# Editing a nanobody against a mycobacterial monooxygenase

The target is a putative quinol monooxygenase from Mycobacterium sp.

Target sequence: MAANNEVVLIAEATALPGKHDDLRHAFDILVRQTRAEEGVNAFILHEARDKPGHFMLYEVYRDQSAVEAHFATAHFGAIVKALAEFAEGGVPRLTYYTETGS

Starting nanobody, numbered sequentially along the chain: QVQLVESGGGLVQAGGSLRLSCAASGITISNYIMGWYRQAPGKERELVAGIIMNLDDTYYADSVKGRFTISRDNAKNTVYLQMNSLKPEDTAVYYCAAWDPPRTGKEYWGQGTQVTVSS

Predicted complex (target, then binder):
Amino acid sequence: MAANNEVVLIAEATALPGKHDDLRHAFDILVRQTRAEEGVNAFILHEARDKPGHFMLYEVYRDQSAVEAHFATAHFGAIVKALAEFAEGGVPRLTYYTETGS
Amino acid sequence: QVQLVESGGGLVQAGGSLRLSCAASGITISNYIMGWYRQAPGKERELVAGIIMNLDDTYYADSVKGRFTISRDNAKNTVYLQMNSLKPEDTAVYYCAAWDPPRTGKEYWGQGTQVTVSS
């Protein structure tokens, strides 16, 4: 069995009142720029159907080195600043997952 | 265990200055996103200033731009907030925060230090 080095990350953030469009715009830019990174296998933005302004990113990286490369980019720096201004709590909730192999 | 200990708060007259310190242990700040947040009574906690260490990139809330400066001393594992031209509206408990998105995604918070600006 080959080792699966992929890293799966779910990121969630909720826009502050009146900041939905600002946060959505910042995420749209992040998605476009992140797609250019070699080690990013998936980077897909979702919005909750019953919670306008609650966003979820489904992120898959080739390995931990690709995660660290993403978090060192200028466009990650830009989303950090946008989250600090437009999101509840000022940071997203990040959850790292391990594939179960089922 | 991670600890963030704020100091340097106090009472100051409007127009005055204070310098806050956040001494970190259990982490190496050069690998983190570090920030200062504040919370006034009856208000939501809000960003004051942050620094993305590996990018050497700083950012500020609009209300403090030009008056406050975030800085670091990696050798002392300490982050600072220089607060100049203080206004009564700056009165709040100031919290230091550390965030490690690429490893754990966890955020850590200090206990806070009170800043009171009188007229």

All structures here are computed, and each edit's effect is inferred from the predicted interface rather than measured.

## 1. What do Y59R and P101A do to the starting design?

The mutant comes out far behind in the prediction. In the starting binder, Y59 rests on target V80, K81 and A84, while P101 sits against target F71 and F76 and hydrogen-bonds through its backbone to Y96. With both changed, the nanobody has no reliable placement, and neither edit can be singled out.

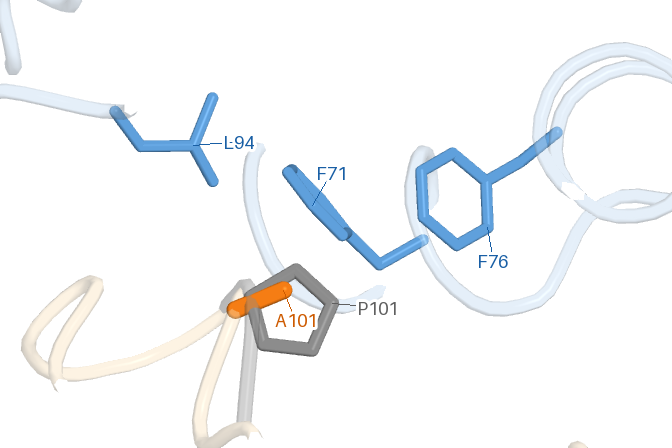
P101A beside target F71, F76 and L94, with the old side chain gray, the new one orange and target residues blue. Here and below, any dashes link polar atoms that lie close in one sampled model; a bond that most other predictions lack is treated as absent in the text.

## 2. How do I33N, P101G and E107K fare?

Predicted affinity is far lower, again with no dependable pose. Binder I33 normally covers target F76 and V80, whereas E107 only grazes V91. A polar asparagine on that greasy patch and a flexible glycine replacing proline are both plausible costs.

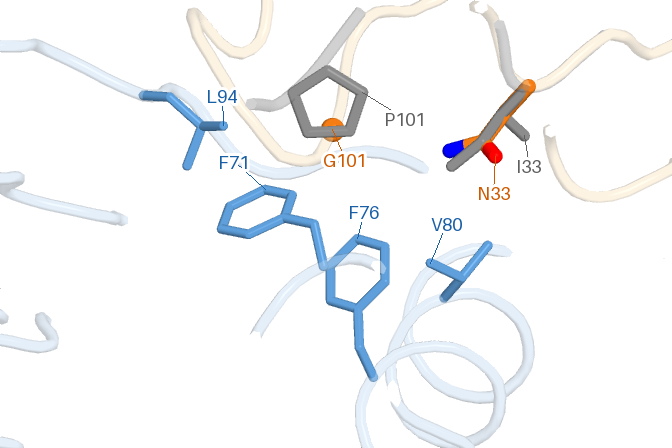
P101G and I33N, overlaid on the earlier pose, with target F71, F76 and V80.

## 3. What about T58S, T104E and G105L?

These edits are expected to hurt. Both binder threonines barely reach the target, and their replacements make no stable contact. L105 gains packing against target Y96, but binder W99 loses target F76, so the added bulk may shift the CDR3 loop.

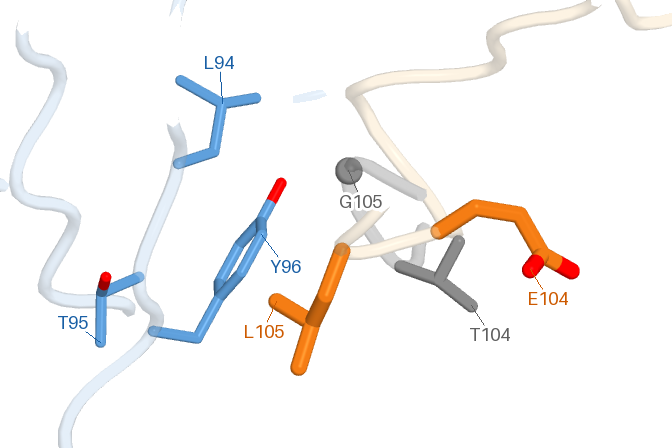
G105L and T104E near target L94, T95 and Y96.

## 4. Where do L55Q, W99V and E107I lead?

The mutant falls behind in the prediction. Binder W99 spans target F76, V91, P92 and L94, which valine seems too short to reach. Q55 only brushes target A72, where leucine packed, and I107's closer contact with target V91 apparently cannot compensate.

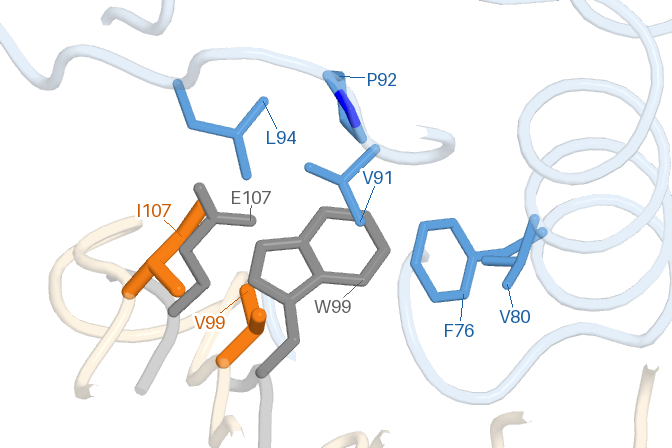
W99V and E107I with target F76, V91, P92 and L94.

## 5. What happens with Y32L and R103Y?

Predicted affinity is higher, making this mutant the incumbent, the design that further edits build on. Binder position 103 trades a salt bridge to target E68 for a hydrogen bond plus packing, while position 32 stays out of steady contact.

Elsewhere, binder E107 settles against target V91, and binder D62 is no longer near the like-charged target E85. Better packing and less repulsion may both contribute.

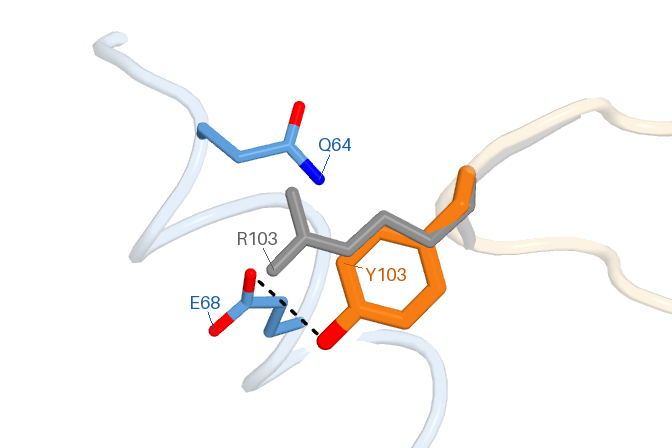
R103Y beside target Q64 and E68.

## 6. How do D57E, W99L and P102I compare?

They come out ahead in the prediction, and all are carried forward. The longer E57 keeps the salt bridge to target K81 and adds packing. L99 covers less than tryptophan but retains target P92 and L94. I102 preserves the backbone hydrogen bonds to target Q64 and Y96 and touches E68 as well as F71.

Binder N54 also gains a hydrogen bond to the target's F71 backbone, so the benefit may be spread across the interface.

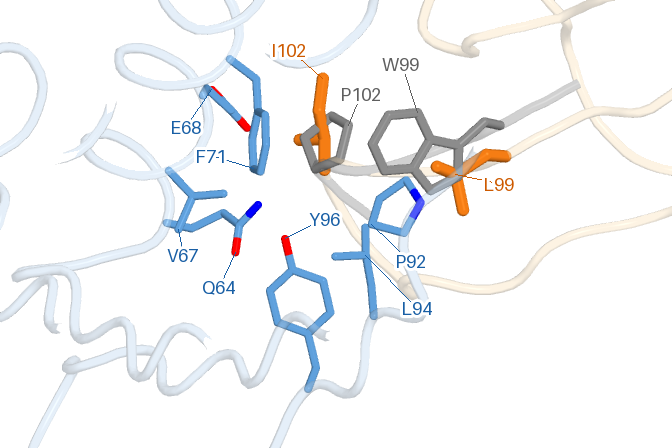
P102I and W99L among target Q64, E68, F71, P92 and L94.

## 7. What is the effect of I33V, M53I and K106N?

Predicted affinity is about level, so the incumbent stays. Valine still covers target F76 and V80, suggesting that position 33 tolerates a smaller hydrophobic residue. Binder positions 53 and 106 make no lasting contact before or after.

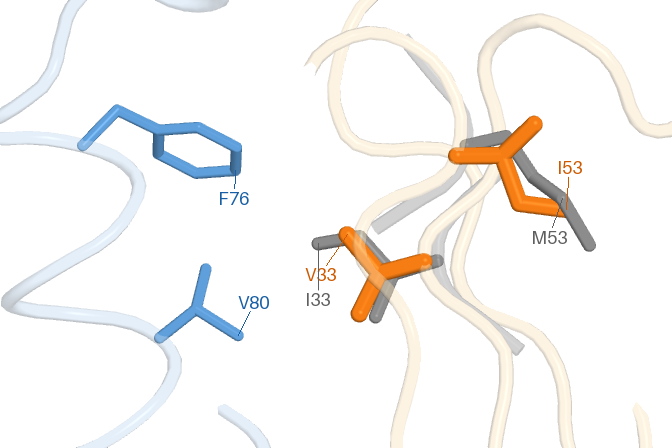
I33V and M53I with target F76 and V80.

## 8. Do I102L, T104V and G105N change the picture?

They are expected to hurt badly. L102 still lies against target E68 and F71 but loses the backbone hydrogen bonds to Q64 and Y96. V104 remains peripheral, and N105 gains a hydrogen bond to target T95. The lost backbone bonds are a likely cost, though any of these edits could have moved the loop.

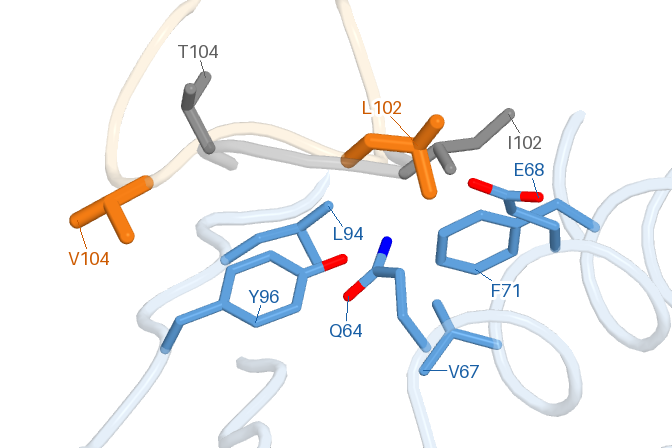
I102L and T104V near target Q64, E68, F71 and Y96.

## 9. What comes of N31T, T58I and E107L?

This mutant pulls ahead in the prediction and becomes the incumbent. Direct contacts do little to explain why: before and after, binder position 31 has no steady partner, 58 skims target K81 and 107 skims target V91.

Binder framework residue Y37 gains a hydrogen bond to the target's G89 backbone, while binder Y59 gives up packing on V80 and K81. The nanobody may be sitting a little differently.

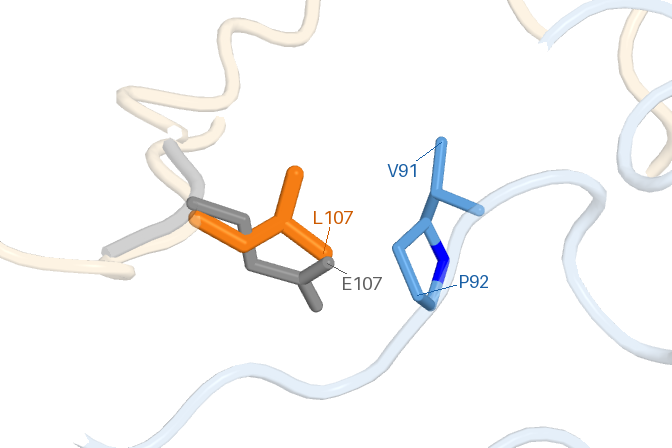
E107L beside target V91 and P92.

## 10. How does the binder take I33K, P101Y and G105M?

Predicted affinity drops sharply, and no trustworthy pose emerges. Lysine brings charge to the position facing target F76 and V80, while tyrosine and methionine add bulk where proline and glycine lay near target Y96. Either kind of change could spoil the fit.

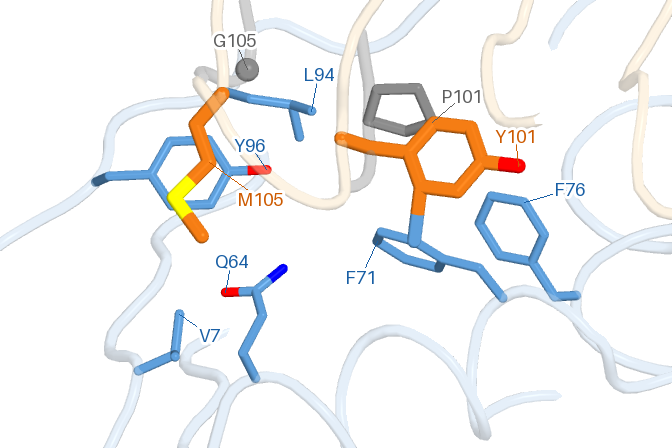
P101Y and G105M with target F71, F76, L94 and Y96.

## 11. What follows from N54A, Y103R and G105A?

The prediction puts this mutant behind. A54 cannot make asparagine's hydrogen bond to the target's F71 backbone. R103 loses tyrosine's hold on target Q64 and E68 without recovering its original salt bridge, and binder I102 loses its bond to Q64. These losses seem to outweigh A105's new packing on target L94 and Y96.

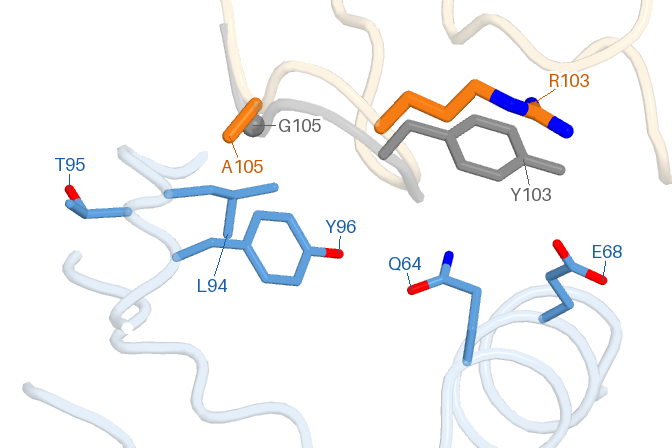
Y103R and G105A near target Q64, E68, L94 and Y96.

## 12. Are L55F and P101R expected to help or hurt?

They are expected to hurt a great deal, despite adding contacts. F55 extends from target A72 onto F71 and T73. R101 keeps proline's contacts and adds target L94 and a salt bridge to target E59. The contacts don't explain the drop, though burying a large charged group and losing proline's rigidity could be costly.

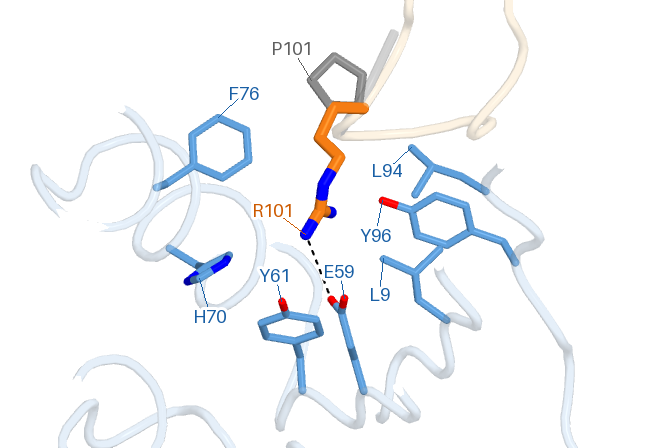
P101R among target E59, F76, L94 and Y96.

## 13. Where do I52V, Y59F and Y103K land?

They land behind the incumbent in the prediction. V52 holds target V80 but loses G77, and K103 gives up tyrosine's contacts with target Q64 and E68. F59 adds target V80 and K81 to its A84 contact, which makes the other edits likelier suspects.

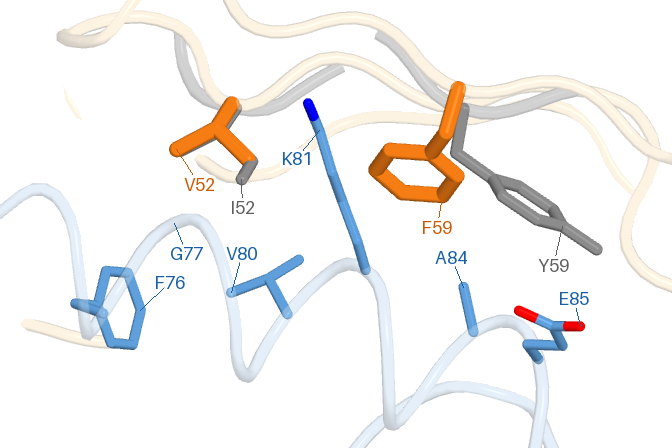
Y59F and I52V with target G77, V80, K81 and A84.

## 14. What does pairing P101Y with T104M do?

Predicted affinity is lower. Y101 keeps proline's contacts, and position 104 still only grazes target Y96. However, binder I33, I52 and N54 lose target F76, G77 and F71 respectively, as though the larger ring props the neighbouring loops away.

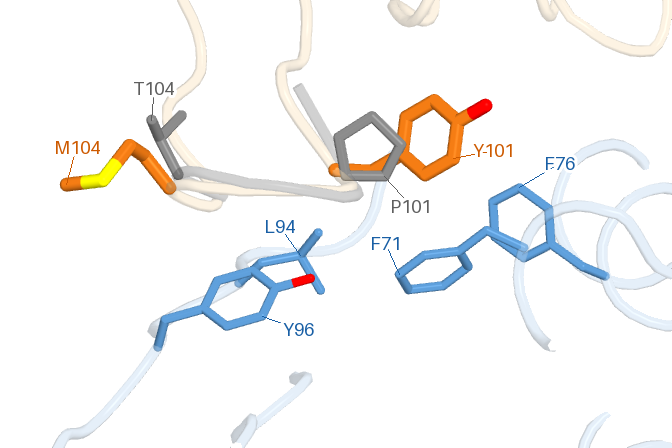
P101Y and T104M beside target F71, F76 and Y96.

## 15. How about I33L, E57Q and Y59R?

The mutant trails in the prediction. L33 retains target F76 and V80, R59 retains A84, and binder position 57 is already only lightly engaged. Binder L47 does lose target A84. The contacts leave the cause unclear, but removing an acid and adding arginine near the positive target K81 may be unfavorable.

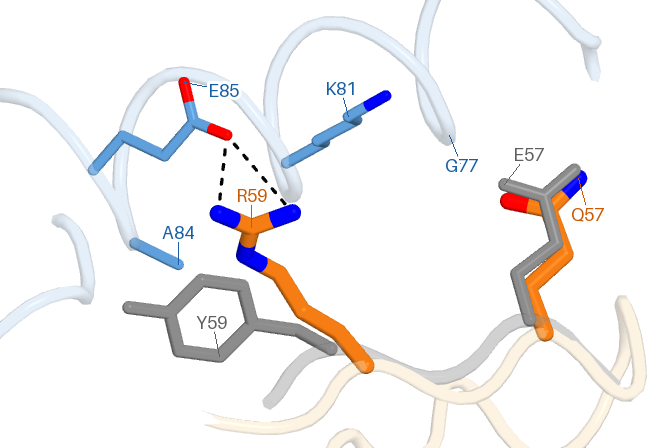
Y59R and E57Q near target G77, K81 and A84.

## 16. What do I52V, L55M and Y59R do together?

Predicted affinity is much lower. V52 again loses target G77, and M55 moves onto that residue, leaving leucine's place on A72. R59 stays on target A84. Weaker packing and added positive charge may combine, though the size of the drop is hard to read from these contacts.

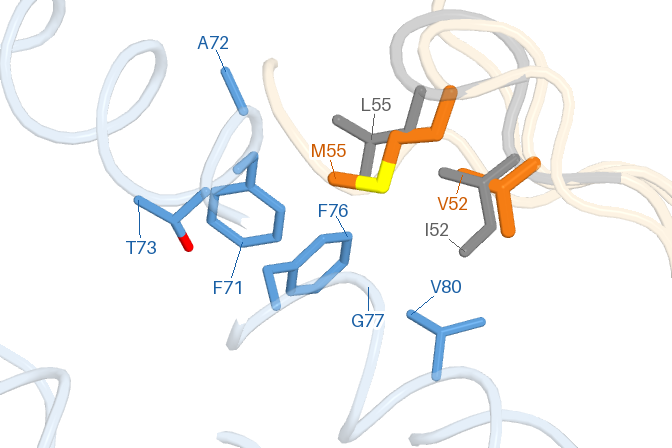
L55M and I52V with target A72, G77 and V80.

## 17. How do L55D and I102M turn out?

The pair comes out behind in the prediction. M102 preserves isoleucine's contacts and adds target E68. D55 loses target A72, and neighbouring binder N54 loses its bond to the F71 backbone, which points tentatively to the aspartate.

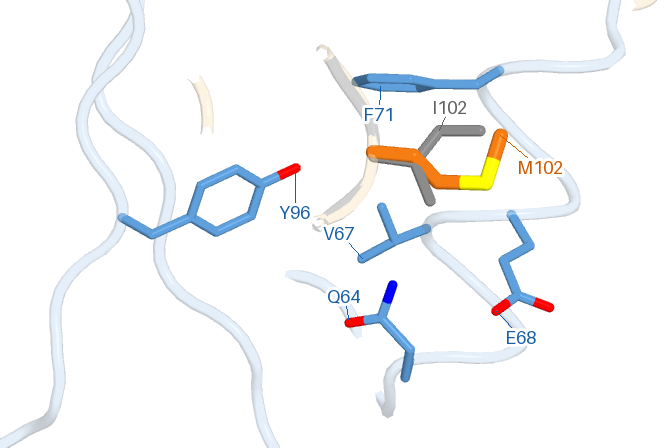
I102M among target Q64, E68, F71 and Y96.

## What does this target want from a binder?

The best design is mutant 9, far ahead of the start in the prediction and with a confidently modelled interface. It carries N31T, Y32L, D57E, T58I, W99L, P102I, R103Y and E107L.

Final sequence: QVQLVESGGGLVQAGGSLRLSCAASGITISTLIMGWYRQAPGKERELVAGIIMNLDEIYYADSVKGRFTISRDNAKNTVYLQMNSLKPEDTAVYYCAALDPIYTGKLYWGQGTQVTVSS

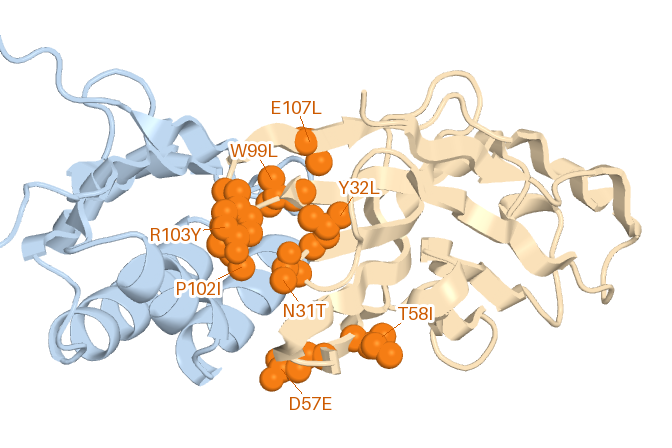
The final complex, with the target pale blue, the binder pale orange and side chains that differ from the start as orange spheres.

The predictions favor a largely hydrophobic interface secured by backbone hydrogen bonds. In CDR3, that means compact P101 against target F71 and F76, and a loop shape that lets I102 bond to target Q64 and Y96. Leucine at 99 is enough to reach target P92 and L94, and tyrosine at 103 offers both packing and a hydrogen bond around target Q64 and E68.

Outside CDR3, they favor aliphatic side chains at binder positions 33, 52 and 55, covering target A72, F76, G77 and V80. Binder L47 and the aromatic Y59 cover target A84, while binder N54 and Y37 supply hydrogen bonds to the target backbone.

The predictions argue against replacing binder P101, enlarging G105, putting arginine at 59, or placing polar or charged residues at 33 and 55. Every mutant with such an edit falls behind, although each also carries other edits, so the individual costs remain inferences.